# Mutating an antibody against an ArsR family regulator

The target, an ArsR family transcriptional regulator from Actinomycetota: MTTAIAALTDDHCRALAKVAERPRRHDRLVVDLSDDLPGAGATDRGAEALVWLDAHGLASGPSSALGVWQLTSRGRAMLGQVQSRVGGQ

The starting antibody Fv: VH: EVQLVESGPGLVQPSQSLSITCTVSGFSPKYYIVHWVRQSPGKGLEWLGVIFWNGSTEYNAAFISRLSITKDNSKSQVFFKMNSLQPNDTAVYYCDRKDMNSYYFDYWGQGTLVTVSA VL: DVLMTQSPLSLPVSLGDQASISCRSSQTDGGGGGNELLEWYLQKPGQSPKLLIYKVSNRAYGVPDRFSGSGSGTDFTLKISRVEAEDLGVYYCFQVNFDGYTFGGGTKLEIK

Computed backbone of the complex, before any changes:
């Protein structure tokens, strides 16, 4: 249950940020996230990152109301830590 | 290989409930998303609802008050239940698969005809 | 609700003709050109629907190159460069957008 920031891959960090931007259905989110992932296998890696976030309690989705993804409180906190590190600001 | 097989009642009386079982084989249930679609002479293909790998569901707004989709991963089965059937619910009902990449329906069942008597 | 309008409803052709089928949605899905979640399916007589095109213009595995998809925003087209007897059936477009999942009304391709 305790996920440390050091356990996050670059794909996980990009997925966190993409979920946070706005609510999206799974189908839309996978395409948009995959477009941001460098290298081969971007579609599979994007979907796997989202499943990983859900499994680790950082994101919730697709939820039943509109089938959209949202960050959990833990996910928002984790994103804040990731963005502090990357931005240096 | 990959198969989806719908099993339904065939004939249903008005105001009764419809239950259809979709039995899936040839892939891991952990990695699939199953949609339900029906086809009628009057409306062609209609999307009805979806169940995701994690058990979350979404329904077509026109059906949400009378539709329930559930599953049993250990049996590789997805269950479709629709209440209060009327004659215009007569259709061929399909279950279809998308992988978690969610681009498109890569496999369709053969469909099961459900007739609601007039 | 999202509306998908297909035209024509019926398209009679001779073998070897070009065919063009139009699909218009009431709203965009937020994708850029080529990334819209727009699919084309063919249902041949007596069969379940089968995928032809996904994400506007990508042919599914095994789909002949005489099939091509194009469009963006709310307007999409499926073209068949040389119609063959095996191409007859009903063509459906399908869209996923923020408001949901929707099929077009269908276009029946008929060989005269």
């Amino acid at each position: 249950m305790t996920t440390a920031i050091a356990a996050l891959t670059d794909d996980h960090c990009r997925a966190l940020a993409k979920v946070a931007e706005r609510p999206r259905r799974h189908d839309r989110l996978v395409v948009d996230l995959s477009d941001d992932l460098p290298g081969a296998g971007a579609t599979d890696r994007g979907a796997e990152a989202l499943v990983w976030l859900d499994a680790h309690g950082l994101a919730s989705g697709p939820s039943s109301a509109l089938g959209v993804w949202q960050l959990t409180s833990r996910g928002r906190a984790m994103l804040g830590q990731v963005q502090s590190r990357v931005g240096g600001q | 290989e990959v198969q989806l097989v719908e099993s339904g009642p065939g004939l249903v009386q008005p105001s009764q409930s419809l239950s259809i079982t979709c039995t899936v084989s040839g892939f891991s249930p952990k990695y699939y998303i199953v949609h339900w679609v029906r086809q009628s002479p009057g409306k062609g293909l209609e999307w009805l609802g979806v169940i995701f790998w994690n058990g979350s569901t979404e329904y077509n707004a026109a059906f949400i008050s009378r539709l329930s989709i559930t599953k049993d991963n250990s049996k590789s089965q997805v269950f479709f239940k629709m209440n209060s059937l009327q004659p215009n619910d007569t259709a061929v009902y399909y279950c279809d698969r998308k992988d978690m990449n969610s681009y498109y329906f890569d496999y369709w069942g053969q469909g099961t005809l459900v007739t609601v008597s007039a | 609700d999202v509306l998908m309008t297909q035209s024509p409803l019926s398209l009679p052709v001779s073998l070897g003709d070009q065919a063009s089928i139009s699909c218009r949605s009431s709203q965009t899905d937020g994708g850029g050109g080529g990334n819209e979640l727009l699919e084309w399916y063919l249902q041949k007589p007596g069969q379940s629907p089968k995928l032809l095109i996904y994400k506007v213009s990508n042919r599914a595995y095994g789909v002949p190159d005489r099939f091509s998809g194009s469009g963006s925003g709310t307007d999409f087209t499926l073209k068949i460069s040389r119609v063959e007897a095996e191409d007859l059936g009903v063509y459906y477009c399908f869209q996923v957008n923020f408001d949901g999942y929707t099929f077009g009304g269908g276009t029946k391709l008929e060989i005269k």

The site combines helical target residues, including H26, D27, R28, V31, D44, E48 and V51, with loop residues such as R25, P62 and W69. Numbering is sequential along each chain. All structures and binding effects here are computed, not measured. Each variant is built from and compared with the incumbent, the best design so far.

## Light-chain N35H and Y101H

Problem: Light-chain N35 touches target V31 and hydrogen-bonds to D35 and, through backbone, R28. Light-chain Y101 hydrogen-bonds to target D27. What happens when both become histidine?

Solution: Predicted binding is sharply reduced, and no reliable pose emerges. Histidine may not reproduce the hydrogen-bond geometry, though either mutation could be responsible.

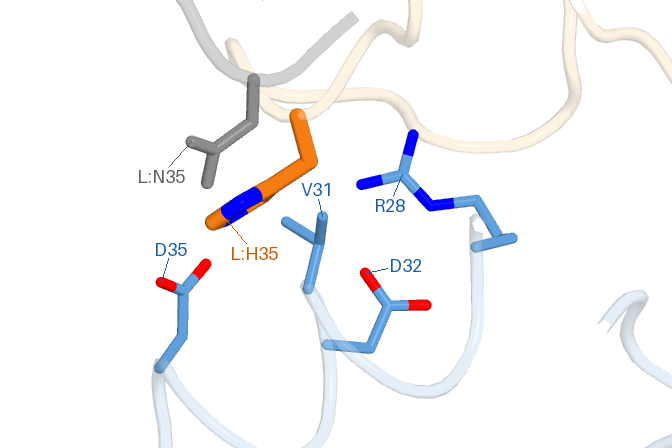
Light-chain N35H is overlaid on the incumbent's pose near R28, V31 and D35, with the old side chain gray, the new orange and target residues blue. Each close-up shows one of several predicted models, with close polar atoms joined by dashes; some don't hold up in repeat predictions, and the text doesn't count them.

## Light-chain G30L and L37Y

Problem: Light-chain G30 grazes target R28, while light-chain L37 rests against D27 and R28. How do larger residues fare?

Solution: Computed binding goes down steeply. The antibody cannot be placed with confidence, perhaps because one or both side chains crowd the helix.

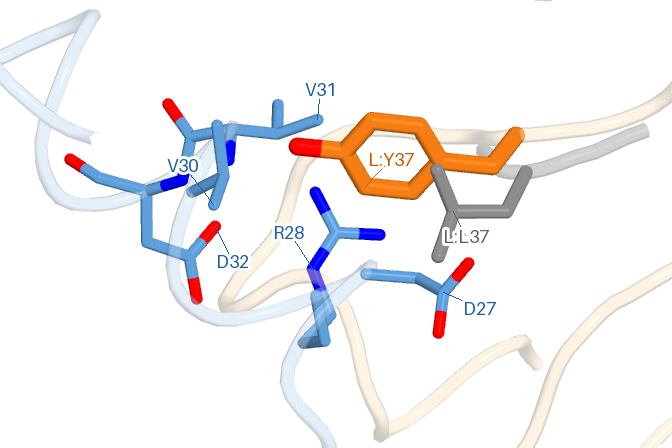
Light-chain L37Y is overlaid on the incumbent's pose near target D27, R28 and V31.

## Light-chain G30M

Problem: What if only light-chain G30, at the fringe of target R28, becomes methionine?

Solution: The mutation is predicted to be deleterious. Methionine merely brushes target R22 and R28, and packing gained elsewhere does not compensate. The loop may need glycine's flexibility.

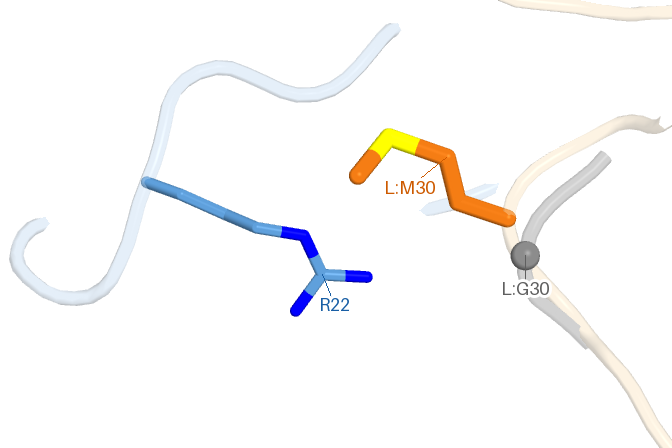
Light-chain G30M is shown with target R22.

## Heavy-chain Y31R and T57S

Problem: Heavy-chain Y31 has no stable target contact, and heavy-chain T57 skims target S64. What do arginine and serine do?

Solution: Predicted binding is improved, and this variant becomes the incumbent. R31 forms a salt bridge with target E48, S57 makes no lasting contact, and heavy-chain N54 loses its bond to the target G61 backbone. The charge pair is the likely benefit, but neither mutation is tested alone.

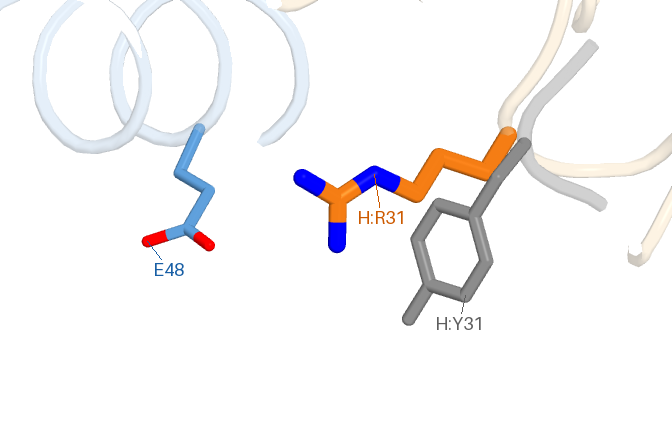
Heavy-chain Y31R is shown with target E48.

## Heavy-chain E58V and light-chain F98L

Problem: Heavy-chain E58 forms a salt bridge with target R25. Light-chain F98 lies against target P23, L66 and V68 and makes a backbone hydrogen bond to R25. What follows from making both aliphatic?

Solution: The pair is predicted to be neutral, so the incumbent stays. V58 trades the salt bridge for packing on target L66, and L98 keeps only the backbone bond. New packing, including light-chain Y101 against target R25, may offset the losses.

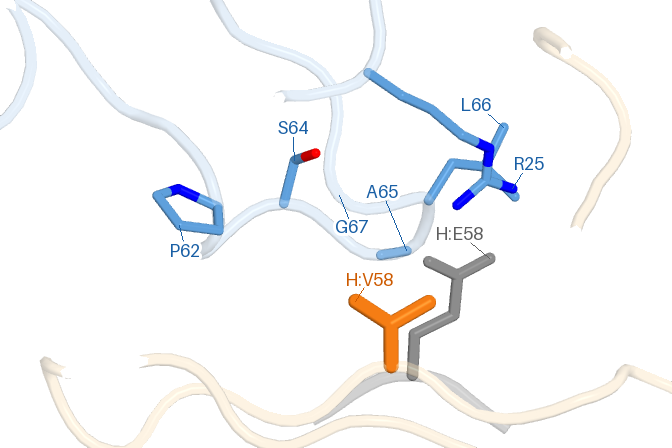
Heavy-chain E58V is shown with target R25, P62 and L66.

## Heavy-chain S28P and light-chain L38V

Problem: Neither heavy-chain S28 nor light-chain L38 consistently touches the target. Does replacing them matter?

Solution: Predicted binding is essentially unchanged, and the pair is not kept. Both new residues also stay clear of the target, which probably explains the tolerance.

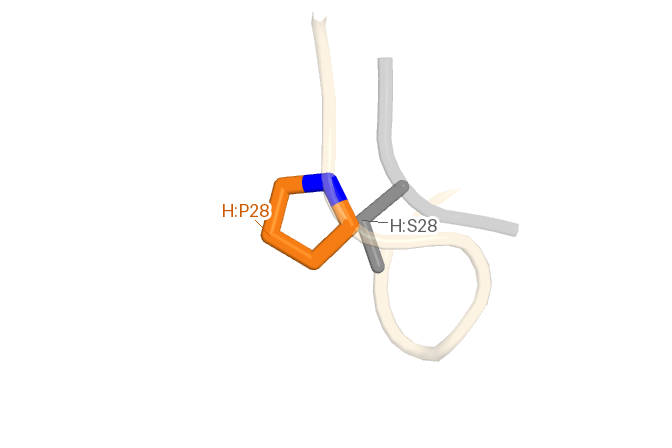
Heavy-chain S28P is shown, with no target residue near enough to draw.

## Light-chain L37N

Problem: Light-chain L37 sits against the charged target residues D27 and R28. How does polar asparagine compare?

Solution: It is expected to reduce affinity greatly, and no dependable pose is found. Leucine probably covers the nonpolar parts of these side chains, so charged neighbours need not call for a polar partner.

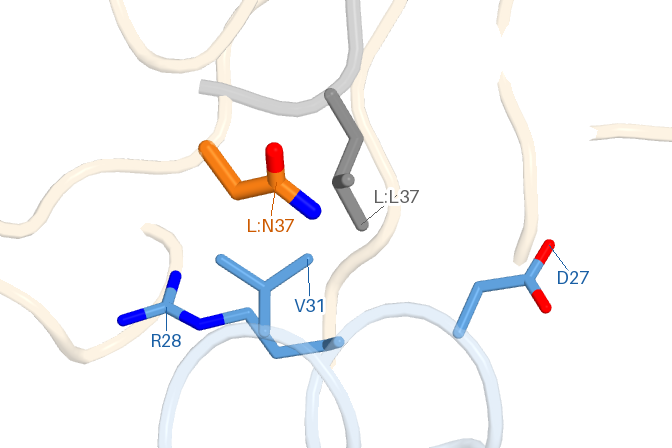
Light-chain L37N is shown with target D27, R28 and V31.

## Light-chain V96K and G100Y

Problem: Light-chain V96 packs against target D27, and light-chain G100 lightly touches R25. What do lysine and tyrosine bring?

Solution: The pair is computed to be highly unfavorable. K96 gains a salt bridge with target D27, but heavy-chain K98 loses its own, and Y100 finds no stable contact. The lysines may compete, or tyrosine may distort the loop.

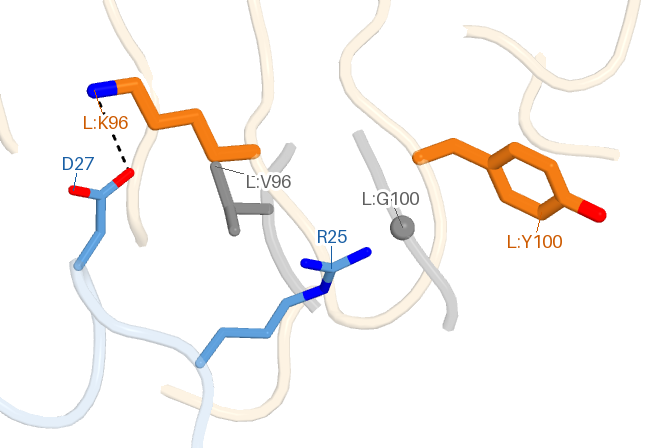
Light-chain V96K and G100Y are shown with target R25 and D27.

## Light-chain G100Q

Problem: What does glutamine alone do at light-chain G100, on the edge of target R25?

Solution: Computed binding goes down. Glutamine still only grazes R25, so contacts do not explain the drop. Glycine may permit a backbone shape that larger residues resist.

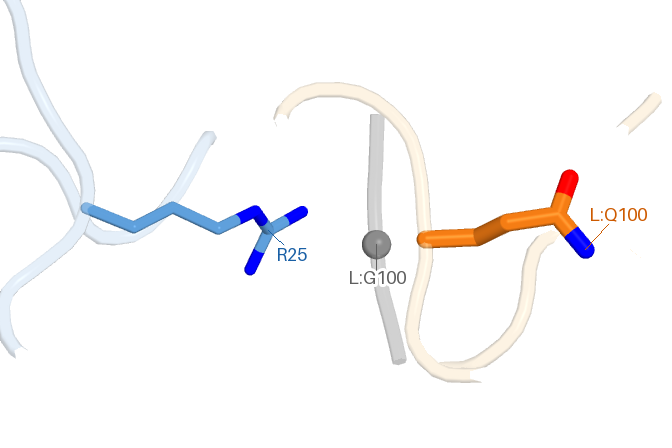
Light-chain G100Q is shown with target R25.

## Heavy-chain W53L

Problem: Heavy-chain W53 nestles against target H26, V51, P62 and W69. What is the effect of leucine?

Solution: Predicted binding is severely reduced, with no trustworthy pose. Leucine is hydrophobic too, but probably cannot span this patch as tryptophan's broad rings do.

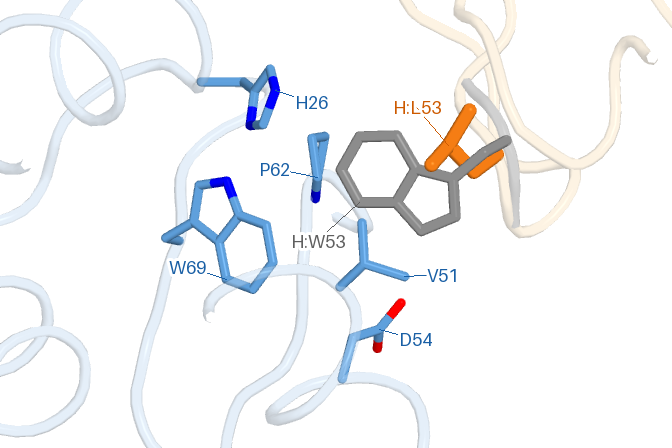
Heavy-chain W53L is overlaid on the incumbent's pose near target H26, V51, P62 and W69.

## Heavy-chain M100I

Problem: Heavy-chain M100 leans on target V51. How does branched isoleucine compare?

Solution: It is expected to enhance affinity and joins the incumbent. I100 keeps the V51 contact, adds target A47 and makes a backbone hydrogen bond to H26. Its compact, stiffer side chain may seat the loop more snugly.

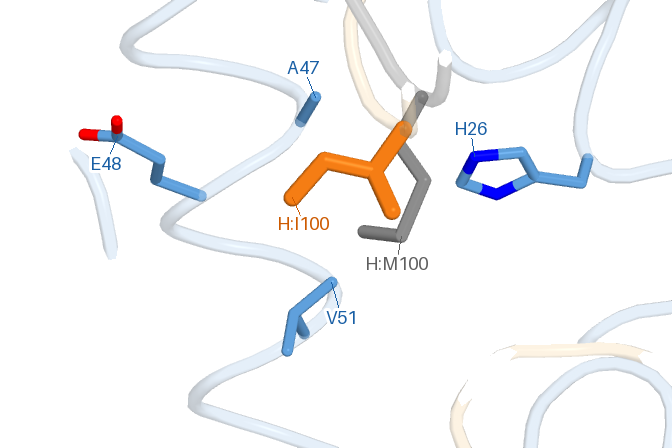
Heavy-chain M100I is shown with target H26, A47 and V51.

## Heavy-chain I100Y

Problem: Heavy-chain I100 now engages target H26, A47 and V51. What happens with an aromatic ring here?

Solution: The change is computed to be unfavorable. Tyrosine retains those contacts and adds target E48, so the loss has no obvious contact explanation. The ring may simply fit less comfortably.

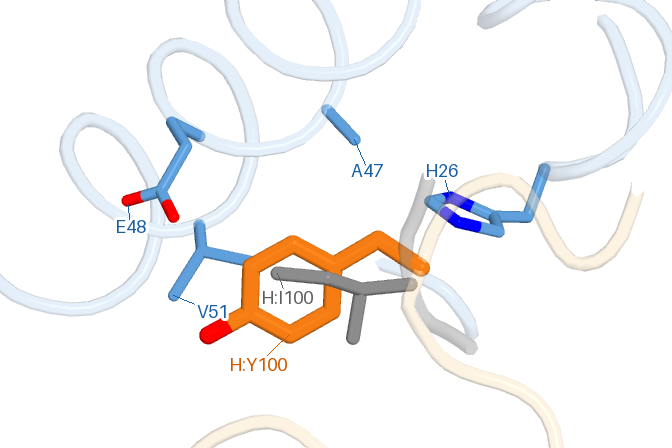
Heavy-chain I100Y is shown with target H26, A47, E48 and V51.

## Heavy-chain Y32T

Problem: Heavy-chain Y32 makes no persistent target contact. What does the smaller threonine do?

Solution: Computed binding goes up, making this the incumbent. T32 also stays off the target, but neighbouring R31 gains a second salt bridge, to target D44. Removing the ring may let the arginine reach both acids.

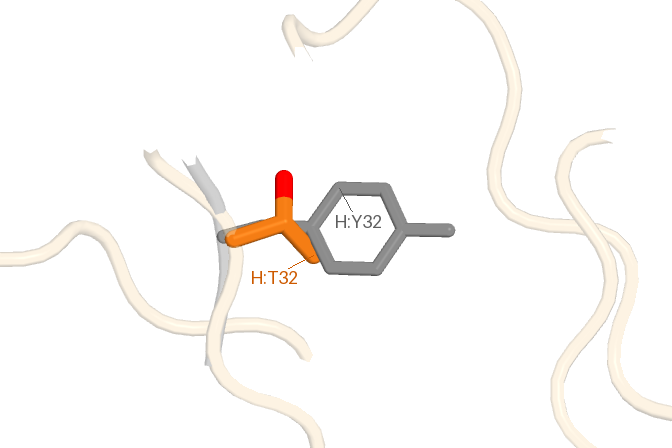
Heavy-chain Y32T is shown, with no target residue near enough to draw.

## Heavy-chain R31T and light-chain N35L

Problem: Heavy-chain R31 pairs with target D44 and E48, while light-chain N35 contacts R28, V31 and D35. How do threonine and leucine fare?

Solution: Together they are predicted to be strongly deleterious, and the pose moves. T31 loses both salt bridges, and L35 keeps only the backbone bond to target R28. Either loss of polar pairing could explain the result.

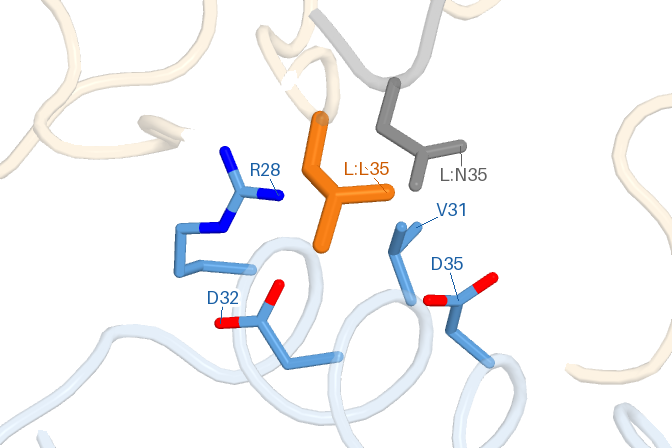
Light-chain N35L is shown with target R28, V31 and D35.

## Heavy-chain I33F

Problem: Heavy-chain I33 just reaches target H26. What does phenylalanine change?

Solution: Computed binding goes down substantially. F33 does pack against H26, but heavy-chain R31 loses target D44 and heavy-chain I100 loses its contact with E48. The ring probably displaces its neighbours.

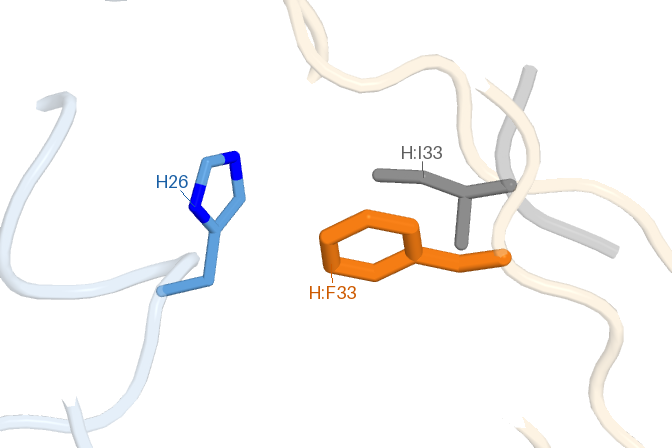
Heavy-chain I33F is shown with target H26.

## Heavy-chain I100A and light-chain G100Y

Problem: Heavy-chain I100 contacts target H26, A47, V51 and now E48, while light-chain G100 skims R25. What if the first shrinks and the second grows?

Solution: The pair is expected to reduce affinity sharply. Both new residues scarcely touch the target, and heavy-chain R31 loses both salt bridges. Alanine probably underfills its space, but every variant replacing light-chain G100 fares worse in the predictions, so the cause may be shared.

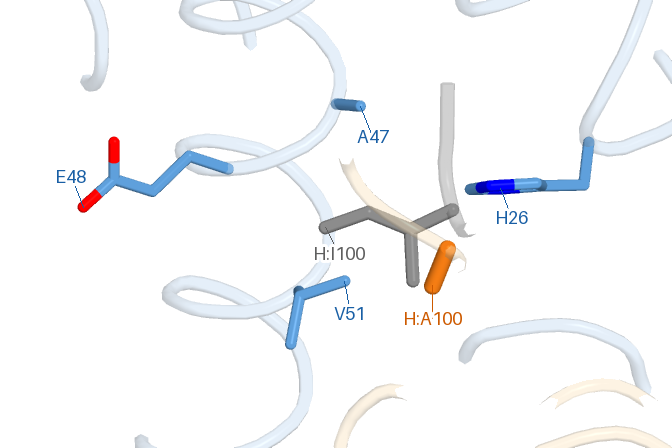
Heavy-chain I100A is shown with target H26, A47, E48 and V51.

## Heavy-chain N101L

Problem: Heavy-chain N101 lies against target T43 and D44 and hydrogen-bonds to D44. How does similarly sized leucine compare?

Solution: Predicted binding is reduced. Leucine packs against target D44 and A47 but cannot donate a side-chain hydrogen bond, which probably leaves the acid poorly satisfied.

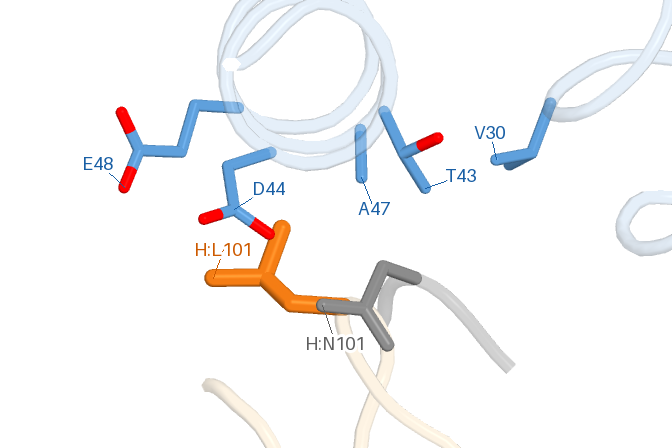
Heavy-chain N101L is shown with target T43, D44 and A47.

## Heavy-chain F52Y

Problem: Heavy-chain F52 rests on target P62. Does an added hydroxyl matter?

Solution: The mutation is predicted to be neutral and is not adopted. Tyrosine keeps the P62 contact, suggesting that the shared ring does the work.

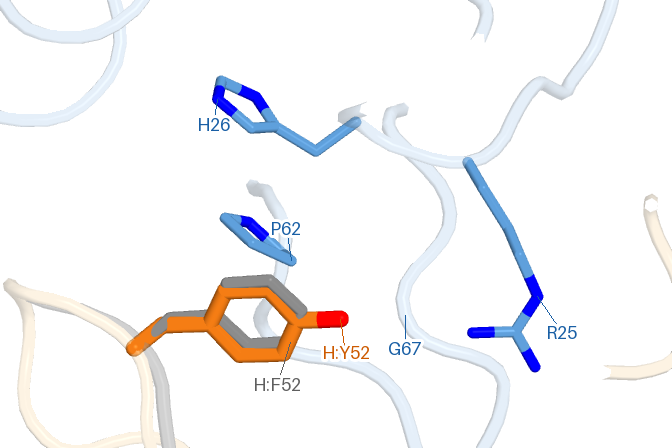
Heavy-chain F52Y is shown with target R25, H26 and P62.

## The resulting design

The best design carries heavy-chain Y31R, Y32T, T57S and M100I with the original light chain. Its predicted binding is greatly improved over the start, and its interface is modelled with confidence.

Its sequence: VH: EVQLVESGPGLVQPSQSLSITCTVSGFSPKRTIVHWVRQSPGKGLEWLGVIFWNGSSEYNAAFISRLSITKDNSKSQVFFKMNSLQPNDTAVYYCDRKDINSYYFDYWGQGTLVTVSA VL: DVLMTQSPLSLPVSLGDQASISCRSSQTDGGGGGNELLEWYLQKPGQSPKLLIYKVSNRAYGVPDRFSGSGSGTDFTLKISRVEAEDLGVYYCFQVNFDGYTFGGGTKLEIK

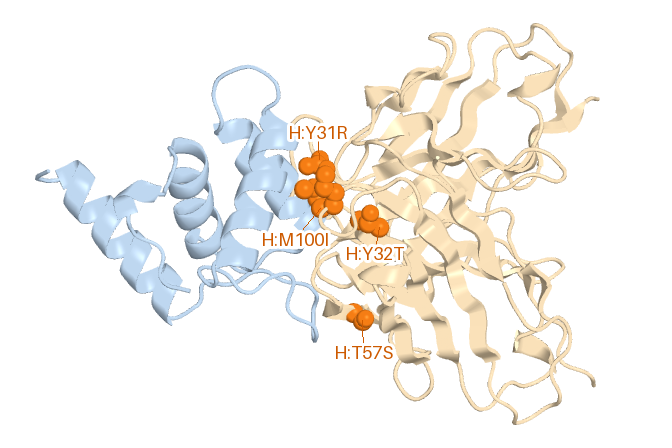
The final complex shows the target in pale blue, the antibody in pale orange and side chains that differ from the start as orange spheres.

## What this target wants

On the heavy chain, the predictions favor tryptophan at 53 across target H26, V51, P62 and W69, and isoleucine at 100 against A47 and V51. Either phenylalanine or tyrosine serves at 52. Target D44 and E48 appear to suit arginine at 31, helped by the smaller threonine at 32, while asparagine at 101 supplies a hydrogen bond to D44.

On the light chain, the predictions favor leucine at 37 against target D27 and R28, and glycine at 30 and 100. N35, V96 and Y101 also look worth keeping, although they are only changed in pairs.

The predictions argue against aromatic bulk at heavy-chain 33 and 100, and against swapping hydrogen-bond donors for hydrocarbon beside the target's acids. An added contact can accompany weaker predicted binding, especially when existing salt bridges are lost.